Student: How does a nanobody grip a site that is mostly hydrocarbon, with a few charges and amides mixed in? The target is bacterial 16S rRNA (uracil(1498)-N(3))-methyltransferase.

Target sequence: MDNTGKIYKAQVMEINKKEISGTVMNIIEKPDAPKYQINLCMALLKKDKFEWVLEKACELGVSEITPIITKHCVKKIDKISERWHKIVREASEQCGRTTLPKINNIVAFKEAMKKYSPGIICYANGQKSINEIELPKVINLYVGPEGDFTDEEISLASQNKIEPVNLGSNILRAETAAIAAMAILNI

Starting nanobody: QVQLVESGGGSVQAGGSLRLSCAASGSTSSIMNMGWFRQAPGKEREGVAALITVVNFAYYADSVKGRFTVSLDNAKNTVYLQMNSLKPEDTALYYCAAHDDISSRFLRGRPGLYWGQGTQVTVSA

Tutor: It has to cover the nonpolar surface while giving any buried polar group a partner. All structures and binding outcomes here come from prediction, not measurement. Numbering runs sequentially along each chain, without an antibody scheme.

In the binder's CDR2, Ile52 rests on the target's Ala183, Val54 on Thr176, and Val55 on Leu167, Leu172 and Ala180. Phe57 covers Asn131, Ile184 and Ile187, with Tyr59 also against Ile187. In CDR3, Ile102 meets the target's Ile179, Ser104 hydrogen-bonds to Asn186, and Asp101 and Arg108 form salt bridges with Lys56 and Asp32. This design is our template until a mutant outperforms it.

Student: Does phenylalanine in place of Ile102 give the target a stronger predicted partner?

Tutor: No, a weaker one. The ring keeps the contact with the target's Ile179 and adds Ala183, while the binder shifts and its Ile52 reaches Ile184. The added contacts don't explain the decline, though the movement suggests the ring fits awkwardly.

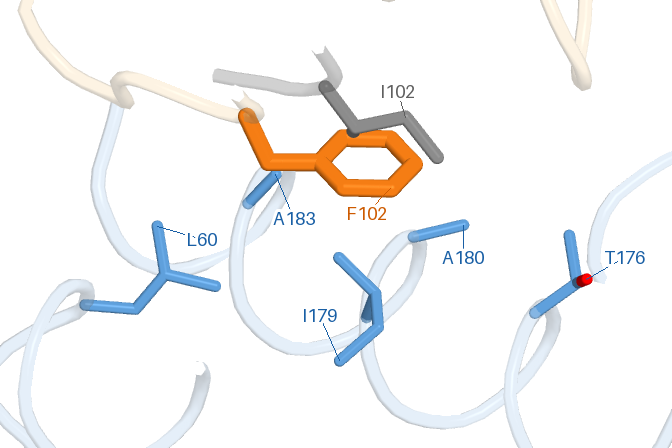
Phenylalanine in place of Ile102 near the target's Ile179 and Ala183, with the old side chain gray, the new one orange and target residues blue. Each close-up shows one of several predicted models, with close polar atoms joined by dashes; the discussion ignores those that don't recur across predictions.

Student: Is binding lost with leucine in place of Val54, tyrosine in place of Phe57 and leucine in place of Ile102?

Tutor: Yes, predicted binding declines. The original residues lie against the target's Thr176, Ile184 and Ile179, among others, but the mutant has no reliable placement. All three changes alter shape at the interface, and none can be singled out.

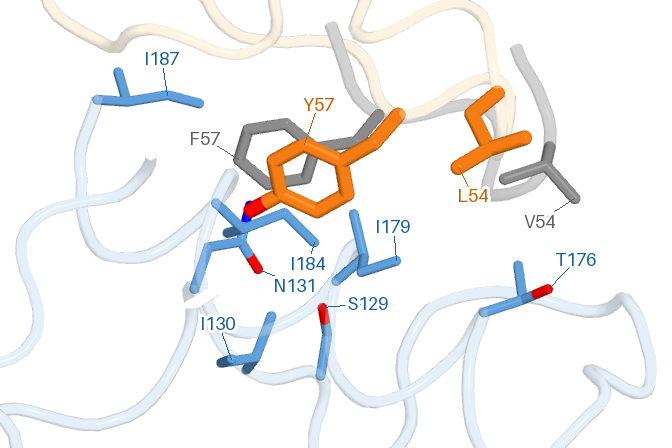
Tyrosine at 57 and leucine at 54, with target residues including Asn131, Thr176 and Ile184.

Student: Should I expect tryptophan in place of Val55, with alanine in place of both Ser104 and Gly109, to leave binding intact or change it?

Tutor: Expect a large change for the worse, with no settled pose. Tryptophan may be too bulky for valine's spot among the target's Leu167, Leu172 and Ala180. But alanine also removes the hydroxyl that Ser104 offers Asn186, and could restrict the loop at 109, which has no steady target contact.

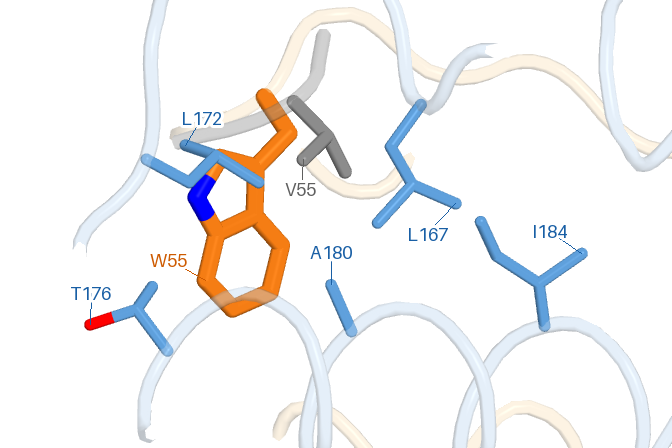
Tryptophan in place of Val55, with the target's Leu167, Leu172 and Ala180.

Student: Is a mutant with leucine in place of Phe57, asparagine in place of Tyr59 and lysine in place of Arg105 worse than the template?

Tutor: Yes, it is predicted to bind worse, and its position is uncertain. Both rings that cover the target's Ile187 are gone, which plausibly costs nonpolar contact. Arg105 has no steady partner in the template, but its mutation isn't tested separately.

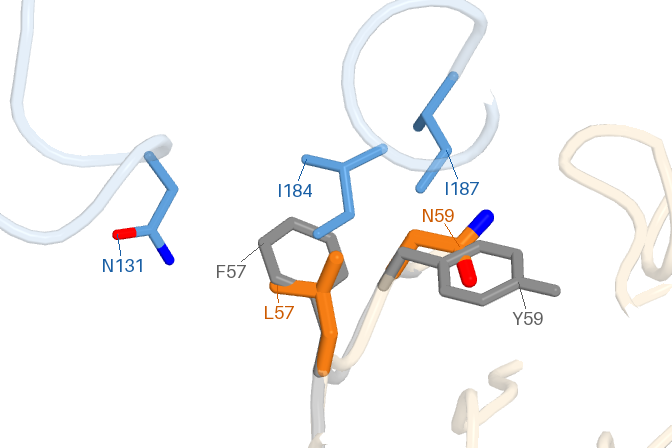
Leucine at 57 and asparagine at 59, laid onto the template's pose by the target's Asn131, Ile184 and Ile187.

Student: What's the binding outcome of leucine in place of Phe57, tryptophan in place of Tyr59 and serine in place of Arg108?

Tutor: A large predicted reduction, without a dependable pose. One ring over the target's Ile187 is removed, the other enlarged, and serine cannot form a salt bridge with Asp32. Leucine at 57 appears in two weaker mutants, though never alone.

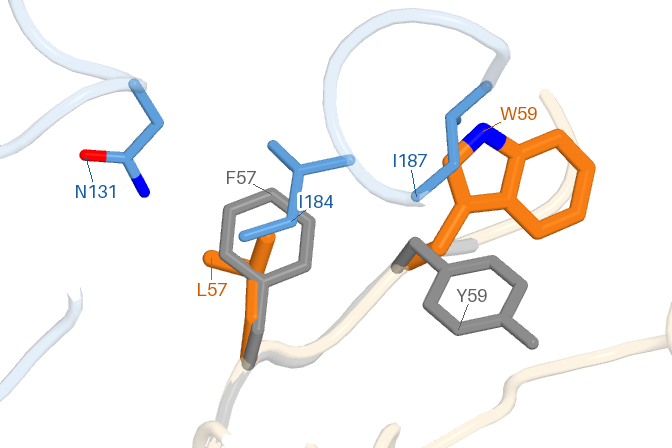
Leucine at 57 and tryptophan at 59, overlaid on the template's pose near the target's Ile184 and Ile187.

Student: Does histidine in place of Arg108 leave affinity intact?

Tutor: Yes, predicted affinity is about the same. Arginine lies against the target's Asp32 and pairs with its charge, whereas histidine finds no lasting partner and the binder shifts. That salt bridge seems dispensable, perhaps because water competes well for both charges.

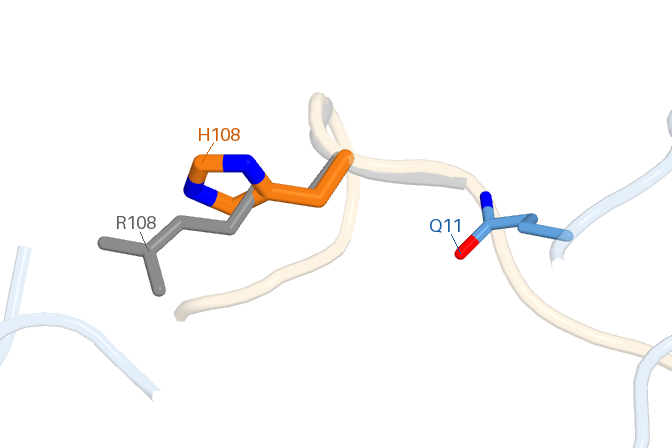
Histidine in place of Arg108, with the old binder laid onto the new pose and the target's Gln11 drawn.

Student: Could you check whether tyrosine in place of Arg108 makes a stronger partner?

Tutor: It makes an equivalent one in the predictions, so the template stays. The contact with the target's Asp32 again disappears and the pose moves, this time also breaking the hydrogen bond from the binder's Val54 backbone to Asn170. Position 108 appears tolerant.

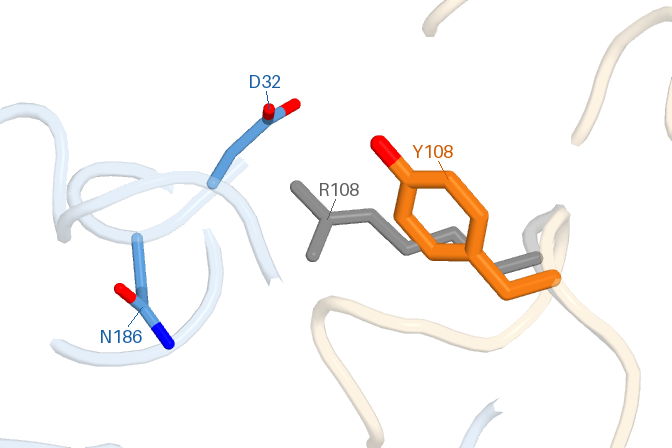
Tyrosine in place of Arg108, with the target's Asp32 and Asn186.

Student: Do we lose binding with proline in place of Phe57, threonine in place of Ser103 and aspartate in place of Gly109?

Tutor: Yes, predicted binding falls steeply, and no clear pose emerges. Proline cannot reproduce a phenyl ring's reach across the target's Asn131, Ile184 and Ile187. Ser103 only grazes the target's Leu60 and Gly109 has no steady contact, but changing them could disturb CDR3.

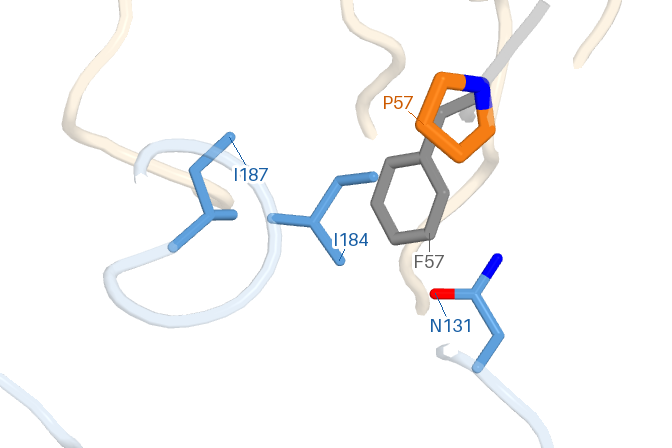
Proline in place of Phe57, beside the target's Asn131, Ile184 and Ile187.

Student: Should I expect any change from asparagine in place of Ser103 and glutamine in place of both Ser104 and Arg105?

Tutor: Yes, modelled binding is far worse, with no trustworthy placement. Ser104 sits against the target's Asn186 and Ile187, and Ser103 is near Leu60. Larger amides may crowd that area or be buried without partners, though the three effects can't be separated.

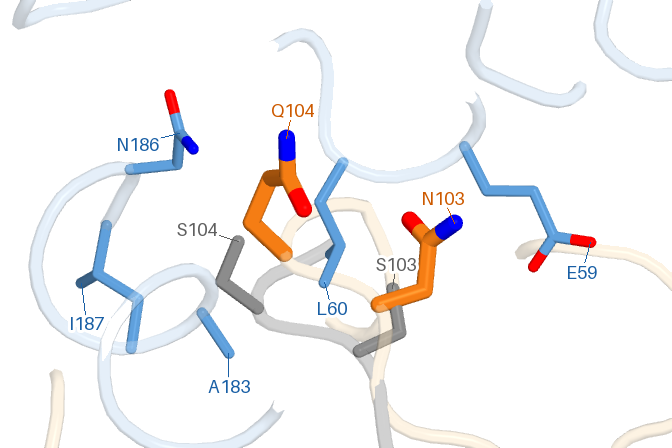
Asparagine at 103 and glutamine at 104, with the target's Leu60, Asn186 and Ile187.

Student: Is binding worse with lysine in place of Tyr59, valine in place of Ile102 and arginine in place of Ser104?

Tutor: Yes, far worse by prediction, and the pose is unresolved. Long, charged side chains replace two residues that touch the target's Ile187, while valine offers Ile179 less hydrocarbon. Any of these could contribute.

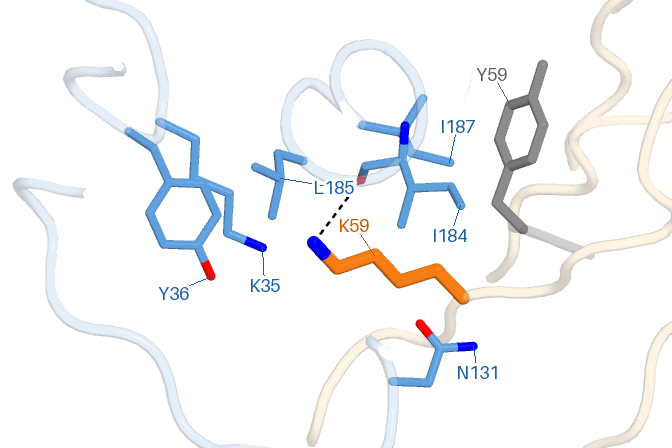
Lysine in place of Tyr59, with target residues including Ile184 and Ile187.

Student: What's the outcome of aspartate in place of Val55?

Tutor: A large reduction in predicted binding, with no credible pose, and here one mutation is responsible. Valine nestles among the target's Leu167, Leu172 and Ala180. A carboxylate there would probably have to shed its water with nothing to balance its charge.

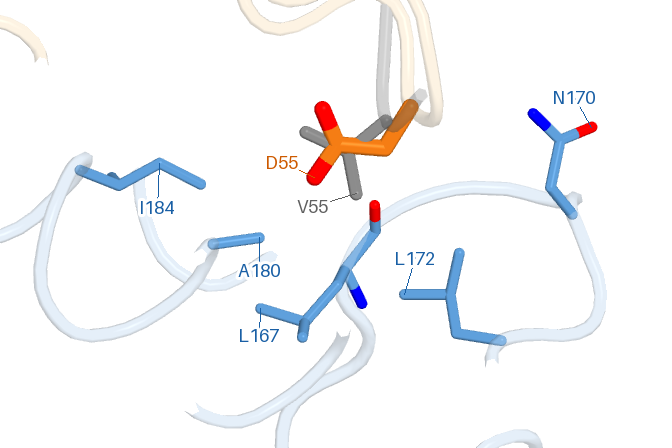
Aspartate in place of Val55, laid onto the template's pose among the target's Leu167, Leu172 and Ala180.

Student: Does affinity hold with tyrosine in place of Phe57, lysine in place of Arg105 and phenylalanine in place of Arg108?

Tutor: No, predicted affinity drops sharply, and the binder finds no definite position. Tyrosine retains the ring that covers the target's Ile184 and Ile187, Arg105 has no steady contact, and other rings are tolerated at 108. The template's contacts don't explain so large a loss.

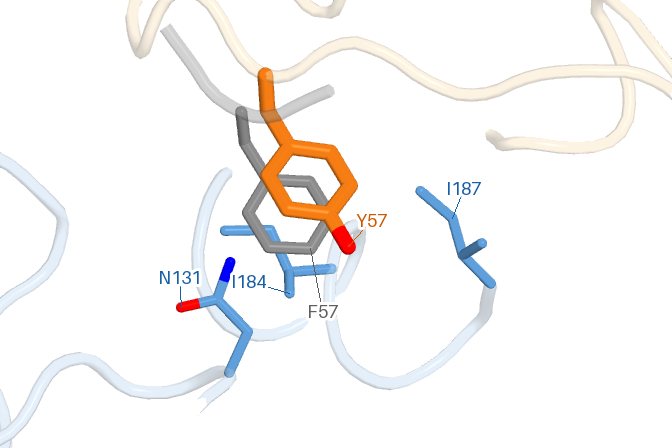
Tyrosine in place of Phe57, near the target's Asn131, Ile184 and Ile187.

Student: Can you check whether proline in place of Val54, tyrosine in place of Phe57 and glycine in place of Arg110 give a stronger partner?

Tutor: Yes, a stronger predicted partner, and it becomes the template. Proline keeps valine's contact with the target's Thr176 and its backbone hydrogen bond to Asn170. Tyrosine covers the same residues as phenylalanine, position 110 has no steady contact either way, and the binder's Ile102 gains a backbone hydrogen bond to Lys56.

Proline may stiffen CDR2 helpfully, but the credit belongs to the set. Tyrosine at 57 can evidently be accommodated, despite appearing in two weaker mutants.

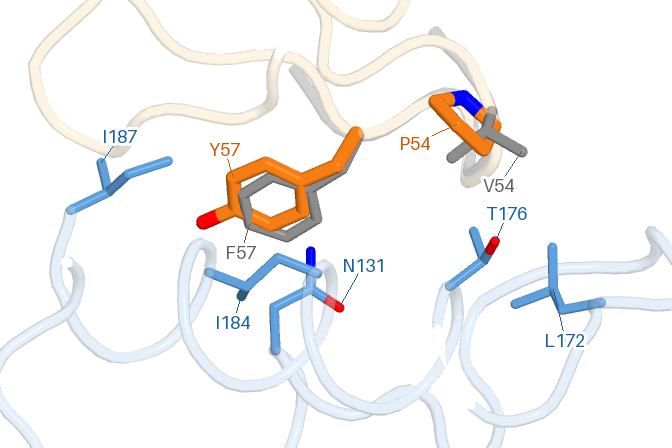
Proline at 54 and tyrosine at 57, with the target's Asn131, Thr176, Ile184 and Ile187.

Student: Is binding lost with proline in place of Ser104?

Tutor: No, predicted binding improves, and this mutation is carried forward too. In the current template, serine touches the target's Asn186 and Ile187 without its earlier hydrogen bond. Proline keeps both contacts and adds Leu60 and Ala183, so its compact ring probably fills a nonpolar hollow.

The binder's Arg105 now hydrogen-bonds to the backbone of Asn186, and its Asp101 no longer sits near the like-charged Glu59. The gain comes despite losing Ile52's contact with Ala183 and Ile102's bond to Lys56.

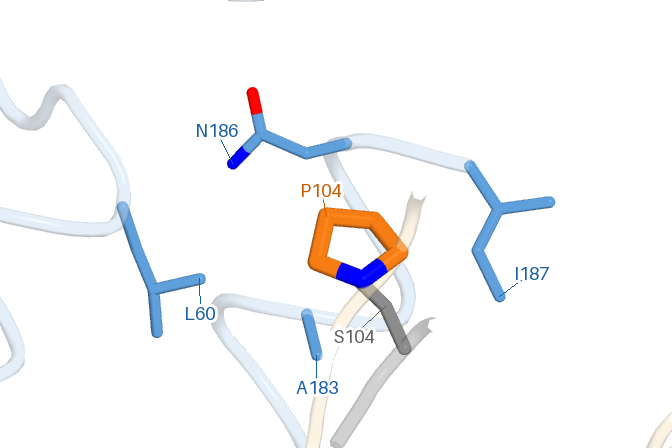
Proline in place of Ser104, among the target's Leu60, Ala183, Asn186 and Ile187.

Student: Should threonine in place of Asn33, serine in place of Ala58 and glutamate in place of Asp100 leave binding intact or change it?

Tutor: They change it for the better in the predictions, giving a new template. None of these positions, in CDR1, CDR2 and CDR3 respectively, touches the target steadily before or after. Their contacts offer no explanation, though an effect on loop shape is possible.

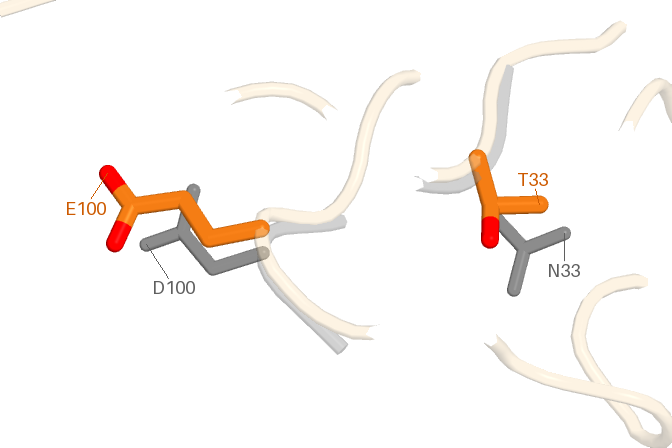
Threonine at 33 and glutamate at 100, with no target residue close enough to draw.

Student: Is a mutant with phenylalanine in place of Tyr59, leucine in place of Ile102 and glycine in place of Arg105 worse than this template?

Tutor: Yes, its predicted binding is far worse, with no convincing pose. Arg105 now lies against the target's Asn186 and hydrogen-bonds to it, which glycine cannot reproduce. Leucine also changes the shape presented to Ile179 and Ala180, and the ring over Ile187 loses its hydroxyl, so the cause stays open.

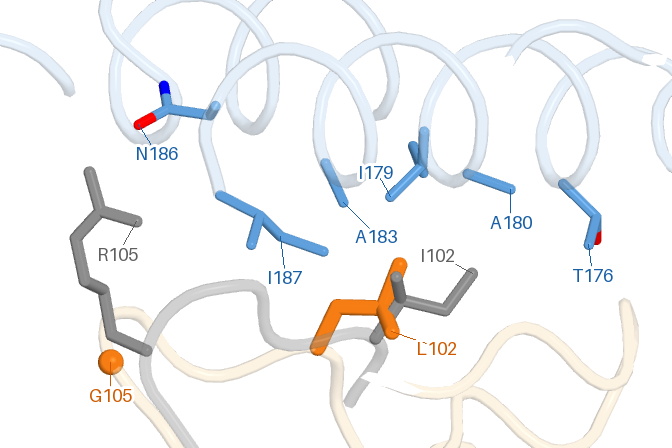
Leucine at 102 and glycine at 105, laid onto the template's pose near the target's Ile179, Ala180 and Asn186.

Student: Which design is best overall?

Tutor: The template carrying Thr33, Pro54, Tyr57, Ser58, Glu100, Pro104 and Gly110. It is predicted to bind far better than the start, with a confidently modelled interface.

Its sequence: QVQLVESGGGSVQAGGSLRLSCAASGSTSSIMTMGWFRQAPGKEREGVAALITPVNYSYYADSVKGRFTVSLDNAKNTVYLQMNSLKPEDTALYYCAAHEDISPRFLRGGPGLYWGQGTQVTVSA

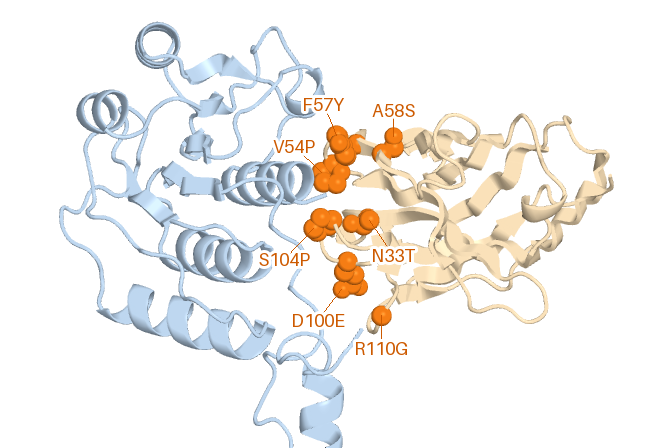
The whole final complex, with the target pale blue, the binder pale orange and side chains that differ from the start as orange spheres.

Student: So what does this target want from a binder?

Tutor: The predictions favor closely fitting nonpolar side chains: valine at binder position 55 among the target's Leu167, Leu172 and Ala180, isoleucine at 102 against Ile179, and proline at 104 between Leu60, Ala183 and Ile187. Aromatic rings at 57 and 59 over Ile187 and proline at 54 against Thr176 also feature, although those positions only change alongside others.

The best design's polar links run from its backbone at 54 to the target's Asn170, from Asp101 to Lys56 and from Arg105 to Asn186, while the salt bridge from 108 appears optional. The clearest things to avoid are a negative charge at 55 and a phenyl ring at 102. With less certainty, the predictions also disfavor bulk at 55, long polar side chains at 104 and removing the rings at 57 and 59.